# Tuning a minibinder against a DsbD domain-containing protein

The target was a protein-disulfide reductase DsbD domain-containing protein from Lutibacter, or possibly one domain of it.

Target sequence: MFKHIVTVVAFLVATYVVQSQETTIKLDAPNHMNPVSVGAIIIDGDLPGEKTVLIKTDIMNGYHIYAYVPSGEAYINSELGIDVIKGVELVGEWEKSAPQTYPGKNHLLIYKNESTFKHKIQVGKEVTKGTKIKCWIYYQCCDARICFPPKKKEIELTL

Starting binder sequence: NEREEKIRFFRRILRRIEKKHGGKLTPAQYIALLPEEAAKNDYDFPDGGAFSIEDIEIIKEILQ

Predicted structure:
């Protein structure tokens, strides 16, 4: 009885580790020269041709990007995109991590540290397996004192 | 002074951006286009091409 219980626990731990690796995007650690690390993967959905594009950002402590900037402000909202091709369609809207208010400027919303952004796509049967698509994030990174020029980071994904 | 020199420089660059785009833009649109235009005019960016928050506020003031 005790040996069977130990065997089951070991099996569950191994299964648990494999599942975590399959869903985790590995990002380079951010630094002050590259404070916004970006990665992306495609996750298969439940239905034929249904997939999810997942973009992950890891932002160095003390830095942020903007989730919402009202009209008239001179900061740049983050933008997300997928460059669709024939046979690939966007389904629904972006699902985004919850943003935070910026301290002392409650009208601004920001992303700090880790954030994820998801969008469903439908891939038609005519699309050849192995076909490439691009996803991207356009953002302005700031700390409390300075803002960098906006950057666009594109990632190529394989359908 | 240094602030007056910054204001003159930013006004010049913002006017060039406005002319390229055929009309007035939003403050955020100007900020997005400013690094490329400033680089063409040999503007040295501190800290790897970043703008200070003070500079961004000056630009907002010019655009009002």
């Amino acid at each position: 009885m005790f040996k069977h219980i130990v065997t089951v626990v070991a099996f569950l731990v191994a299964t648990y580790v494999v599942q975590s690796q399959e869903t985790t995007i590995k990002l380079d650690a951010p630094n002050h020269m590259n404070p916004v690390s970006v990665g992306a993967i495609i996750i298969d959905g439940d239905l034929p041709g249904e997939k999810t594009v997942l973009i992950k950002t890891d932002i160095m402590n003390g830095y942020h990007i903007y989730a919402y900037v009202p009209s008239g402000e001179a900061y740049i909202n983050s933008e997300l995109g997928i460059d669709v091709i024939k046979g690939v369609e966007l389904v629904g809207e972006w699902e985004k991590s919850a943003p935070q208010t910026y301290p002392g400027k409650n009208h601004l919303l920001i992303y700090k540290n880790e954030s994820t952004f998801k969008h469903k796509i439908q891939v038609g049967k005519e699309v050849t397996k192995g076909t490439k698509i691009k996803c991207w994030i356009y953002y302005q990174c700031c700390d409390a004192r300075i803002c960098f020029p906006p950057k666009k980071k594109e990632i190529e994904l394989t359908l | 002074n240094e602030r007056e020199e910054k204001i003159r420089f930013f006004r010049r660059i913002l006017r060039r951006i406005e002319k390229k785009h055929g009309g007035k833009l939003t403050p955020a649109q100007y900020i997005a286009l400013l690094p490329e235009e400033a680089a063409k005019n040999d503007y040295d960016f501190p800290d790897g091409g970043a703008f200070s928050i003070e500079d961004i506020e000056i630009i907002k003031e010019i655009l009002q």

All structures and binding outcomes described here were computed, not measured.

## The binder's helices 2 and 3 and the loop between them

Grafting A32G, A50H and E57K onto the starting binder greatly loosened its predicted grip. A32 in helix 2 had only grazed the target, loop residue A50 had rested on target I146 and F148, and E57 in helix 3 had hydrogen-bonded to target Y75. No reliable pose emerged. Glycine can destabilize a helix and histidine might have crowded the loop contact, but no single mutation could be blamed.

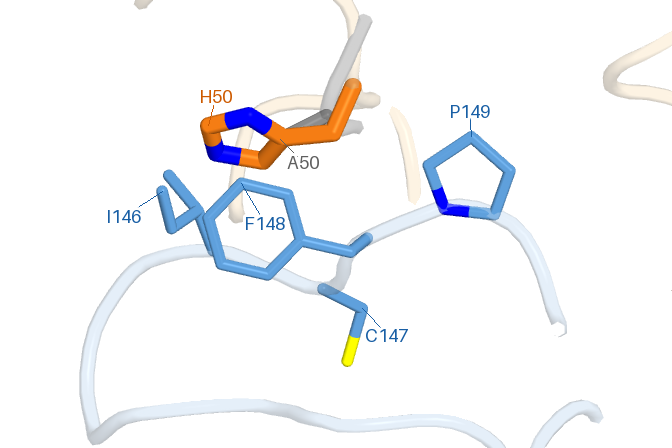
A50H laid onto the earlier pose, with the old side chain gray, the new one orange and target I146, C147, F148 and P149 blue. Each close-up shows one of several predicted models, with close polar atoms joined by dashes; the text follows the consensus of the predictions, so the two can differ.

For predicted binding, I31W was very harmful. The helix 2 isoleucine had sat against target A74, and with tryptophan the binder had no dependable placement. The large indole probably did not fit where the helix approached the target so closely.

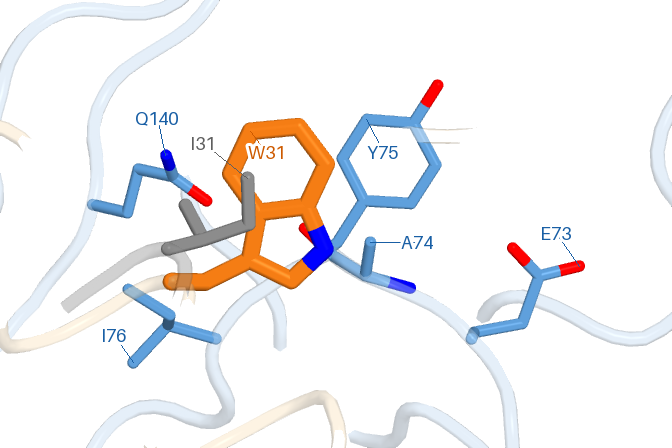
I31W laid onto the earlier pose, beside target A74, Y75, I76 and Q140.

Together, P35W, D47Y and A50W were predicted to weaken binding. P35 in helix 2 had touched target P149, loop residue D47 had formed a salt bridge with target R145, and A50 had met target I146 and F148. So much added aromatic bulk may have been hard to accommodate, though the pose was too uncertain to tell.

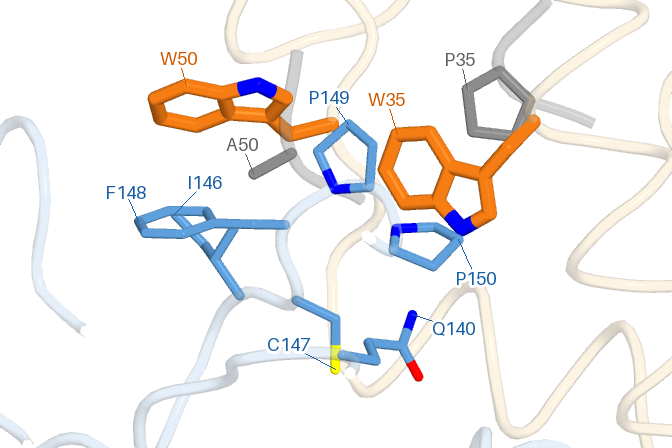
A50W and P35W with target I146, F148, P149 and P150.

E57W on its own was computed to be unfavorable. It removed the glutamate that had hydrogen-bonded to target Y75, and no convincing pose remained. A bulky ring may have suited this polar spot poorly. The starting design remained the current lead.

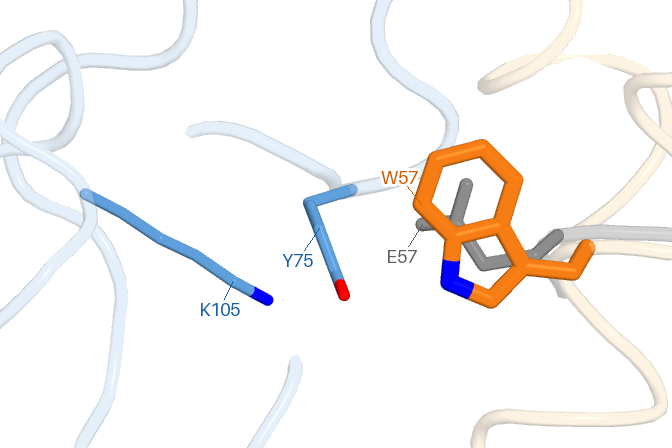
E57W with target Y75 and K105.

## Helix 2 and the target's loops

When the binder carried P35F, its predicted affinity rose, and this variant became the current lead. Proline had reached only target P149, whereas phenylalanine lay across F148, P149 and P150. Aromatic rings pair well with prolines and other aromatics, so the wider nonpolar contact probably outweighed the loss of packing between binder I53 and target I146.

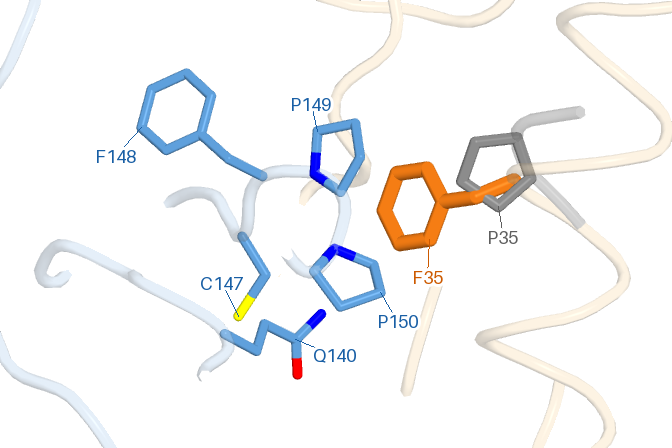
P35F with target F148, P149 and P150.

In the A28G variant, the modelled hold was essentially unchanged, and the mutation was not kept. Alanine and glycine at this helix 2 position both merely skimmed target E73 through I76, so the methyl group apparently contributed little.

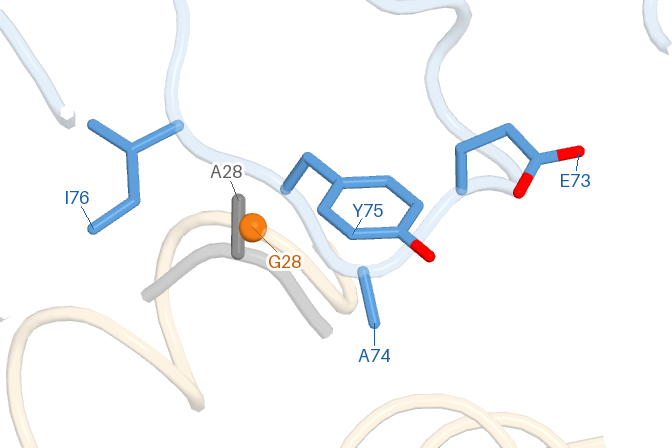
A28G with target E73, A74, Y75 and I76.

Adding A28S, S52T and D55E to the current lead improved its predicted grip, and all three were carried forward. Unlike alanine, S28 hydrogen-bonded to the backbone of target Y75 and nestled against I76. Loop position 52 still only brushed target R145 and I146, and position 55 in helix 3 made no lasting contact. Binder I56 lost its contact with target C147. The serine hydroxyl offered the likeliest explanation, but it was never tested alone.

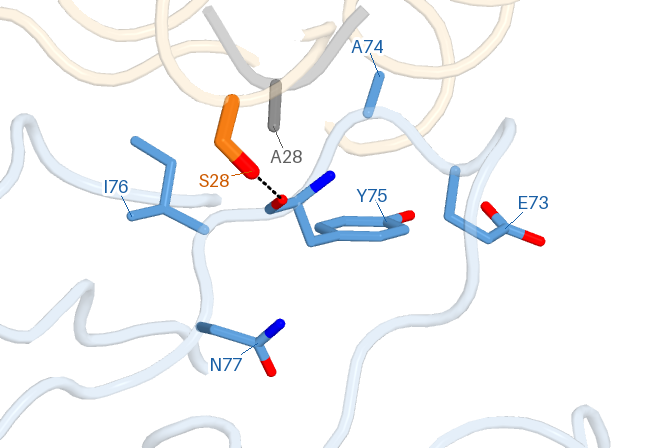
A28S with target E73, A74, Y75 and I76.

## The binder's connecting loop and the end of helix 3

The combination of D47L, F51Y and K60R was very harmful to predicted binding. L47 still touched target I146 but lost the salt bridge to R145, while R60 in helix 3 lay against target E73 and A74 without lysine's salt bridge to E73. Loop residue Y51 kept the backbone hydrogen bond to target C147, but binder A50 slipped off target I146. This variant could not separate those effects.

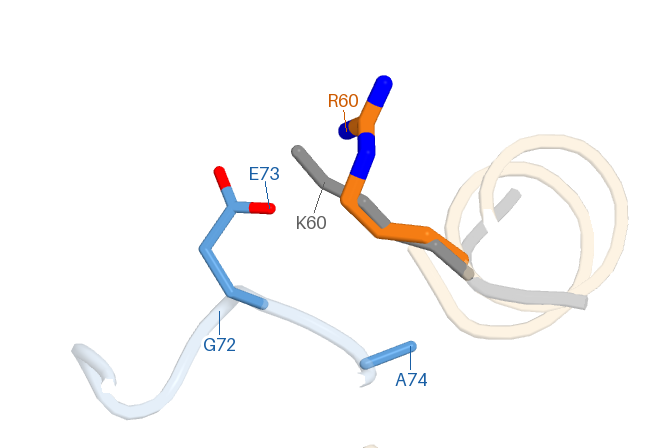
K60R in the triple variant, with target G72, E73 and A74.

K60R alone was predicted to leave binding about the same, and it was not adopted. Arginine again gave up the salt bridge, lying instead along target G72, E73 and A74, and binder E57 lost its hydrogen bond to target Y75. The preceding loss therefore probably involved D47L, F51Y or the combination.

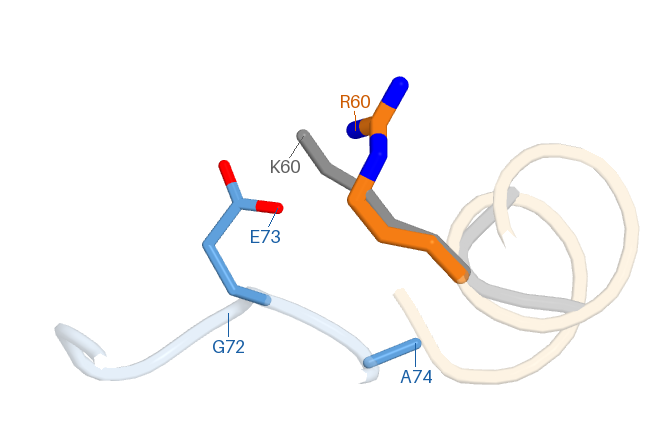
K60R alone, with target G72, E73 and A74.

F51T was computed to be strongly unfavorable. The backbone hydrogen bond to target C147 survived, so the residue's own contacts did not explain the result. As in the variant containing F51Y, binder A50 left target I146 and binder S28 gained a hydrogen bond to the backbone of target E73. The phenyl ring may have supported the shape of the binder's loop.

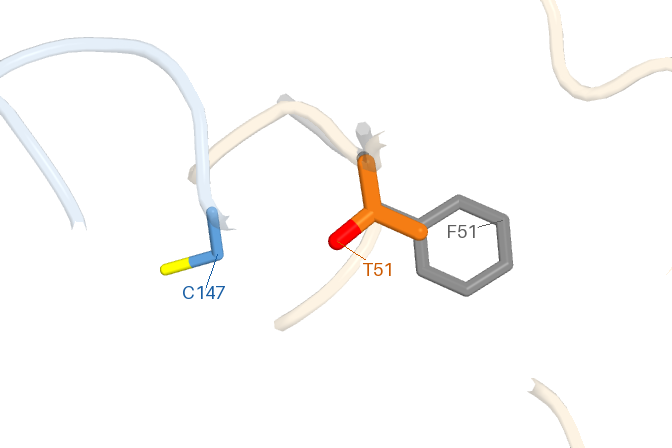
F51T with target C147.

## Along helix 2 and around the interface rim

With I31V, the binder's expected affinity rose, making this variant the current lead. Isoleucine had by now been touching target A74 and I76, whereas valine kept only A74. Losing a contact did not itself explain the gain, but alongside I31W it suggested a tight space suited to a compact nonpolar side chain.

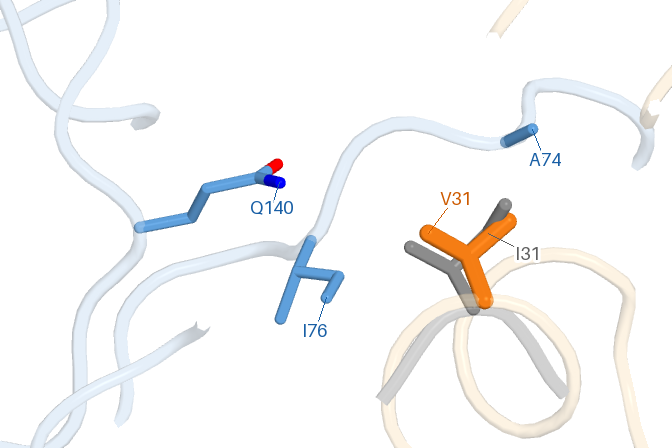
I31V with target A74, I76 and Q140.

In the variant combining I13R, A38I and G48N, the predicted hold was about the same, and none was retained. These positions, in helix 1, helix 2 and the loop respectively, had no persistent target contact before or after. Binder D47 stopped touching target I146, at no evident cost.

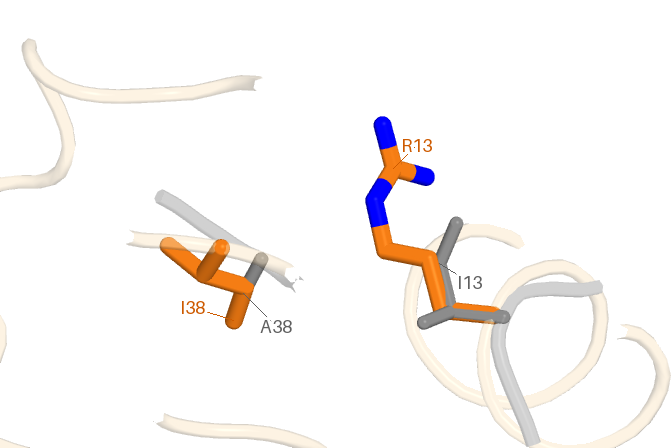
I13R and A38I, with no target residue near enough to draw.

Introducing A32V left the current lead's modelled grip much as it was, so alanine stayed. Valine reached from helix 2 onto target I76 and P150, which alanine had only grazed, but binder S28 lost its contact with I76. The gain and loss may have cancelled.

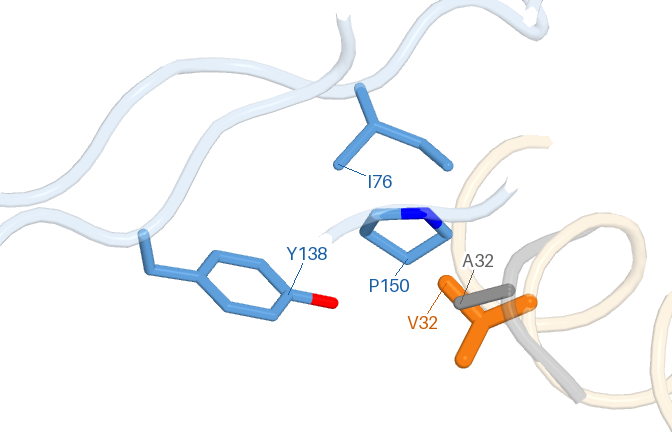
A32V with target I76, Y138 and P150.

For predicted binding, G48N alone was inconsequential, and it was set aside. The loop glycine had made no stable contact, and asparagine only brushed target F148, probably too lightly to matter.

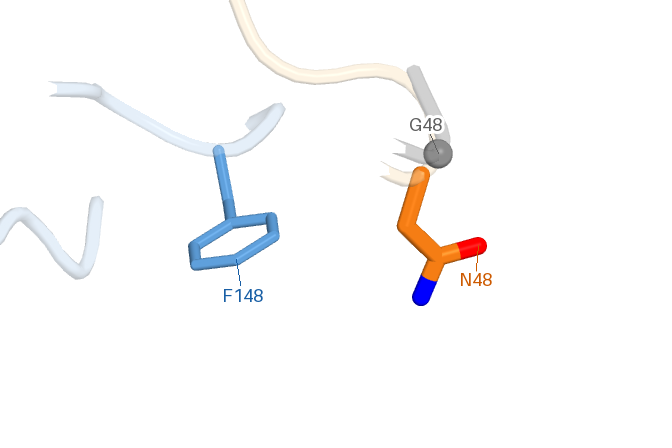
G48N with target F148.

F35A was predicted to weaken binding sharply. Alanine still met target P149 but no longer reached F148 or P150, and a new contact between binder I53 and target Y75 did not compensate. This mirrored P35F and supported the value of covering the whole nonpolar patch.

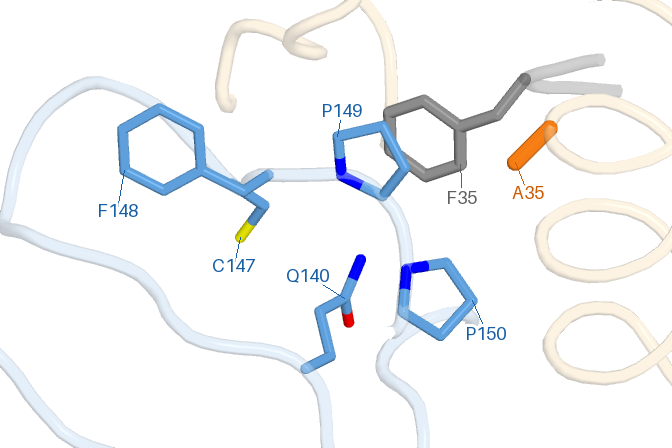
F35A with target F148, P149 and P150.

Together, A38I, A39E and K40E had no clear computed effect and were not kept. None of these helix 2 positions engaged the target in either form. Elsewhere, binder V31 picked up target I76, while binder D47 lost both target I146 and its salt bridge to R145, hinting that the bridge was dispensable.

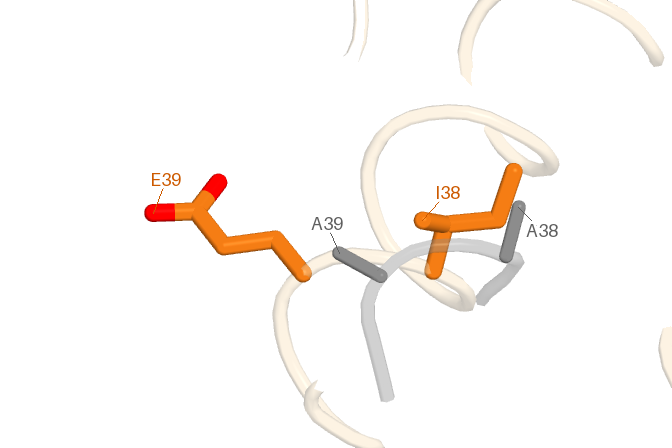
A38I and A39E, with no target residue near enough to draw.

## The binder's acidic contacts and the neighboring nonpolar patch

When the binder carried F35M, D47E and A50V, its predicted affinity fell. Methionine covered the same target residues as phenylalanine and added C147, and V50 stayed on target I146 and F148. E47, however, lost aspartate's contacts with target R145 and I146. A flexible methionine may have matched the patch less well than a flat ring, or valine may have crowded the loop, but no cause was isolated.

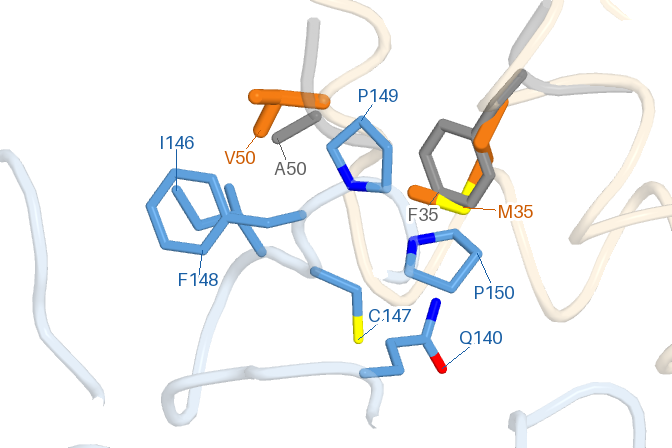
F35M and A50V with target I146, C147, F148, P149 and P150.

In the E57D variant, the modelled hold was about the same, and glutamate was retained. E57 had hydrogen-bonded to target Y75 and formed a salt bridge with K105, but had also sat near the negative charge of target E73. The shorter aspartate withdrew from attraction and repulsion alike, which may have balanced out. E57W had therefore more likely suffered from its bulk than from lost bonds.

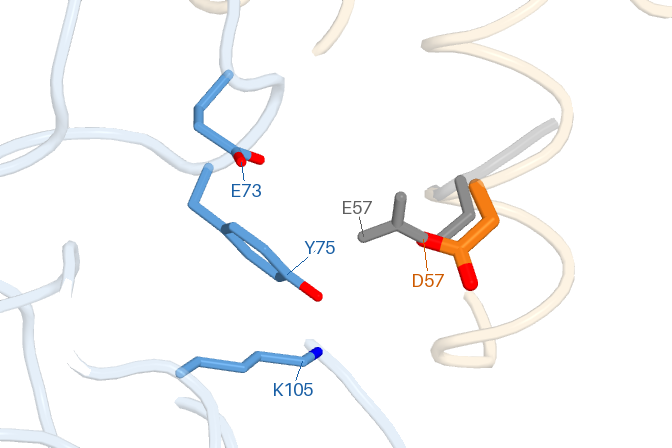
E57D with target E73, Y75 and K105.

Placing D47V in the current lead left its predicted grip essentially unchanged, and it was not carried forward. Valine preserved the loop's contact with target I146 without the salt bridge to R145. Since K60R had also been tolerated, F51Y became the main suspect in the earlier triple variant, although neither it nor D47L was tested alone.

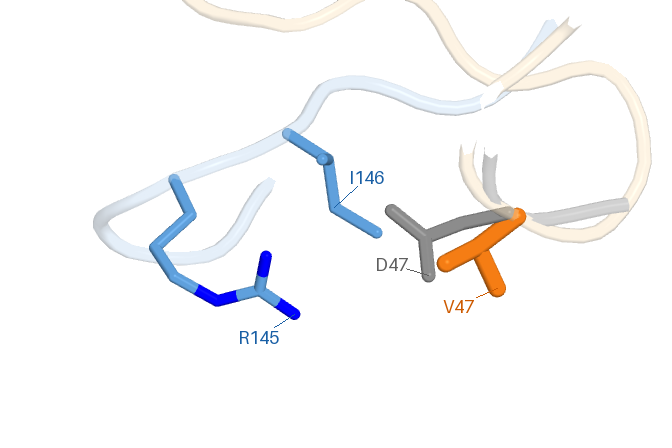
D47V with target R145 and I146.

## The whole interface

The best design carried A28S, I31V, P35F, S52T and D55E. It was predicted to bind far better than the starting design, with a confidently modelled interface.

Final binder sequence: NEREEKIRFFRRILRRIEKKHGGKLTPSQYVALLFEEAAKNDYDFPDGGAFTIEEIEIIKEILQ

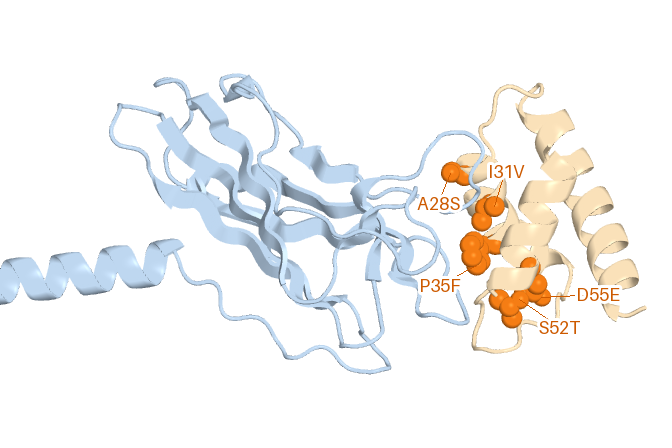
The final complex, with the target pale blue, the binder pale orange and side chains that differ from the start as orange spheres.

The predictions favored a closely fitted helix 2, with phenylalanine at binder position 35 across target F148, P149 and P150, and a compact valine at position 31 against target A74. Serine at binder position 28, hydrogen-bonded to the backbone of target E73 and Y75, probably helped too.

Binder F51 and I53 made backbone hydrogen bonds to target C147 and R145, respectively, and position 51 favored phenylalanine even though its target contact ran through the backbone. The salt bridges from binder positions 47, 57 and 60 could each be given up with little predicted effect.

The predictions argued against tryptophan at binder positions 31 and 57, alanine at 35 and threonine at 51. Every variant that enlarged binder A50 also fared worse, though always alongside other mutations, so alanine remained the cautious choice against target I146 and F148.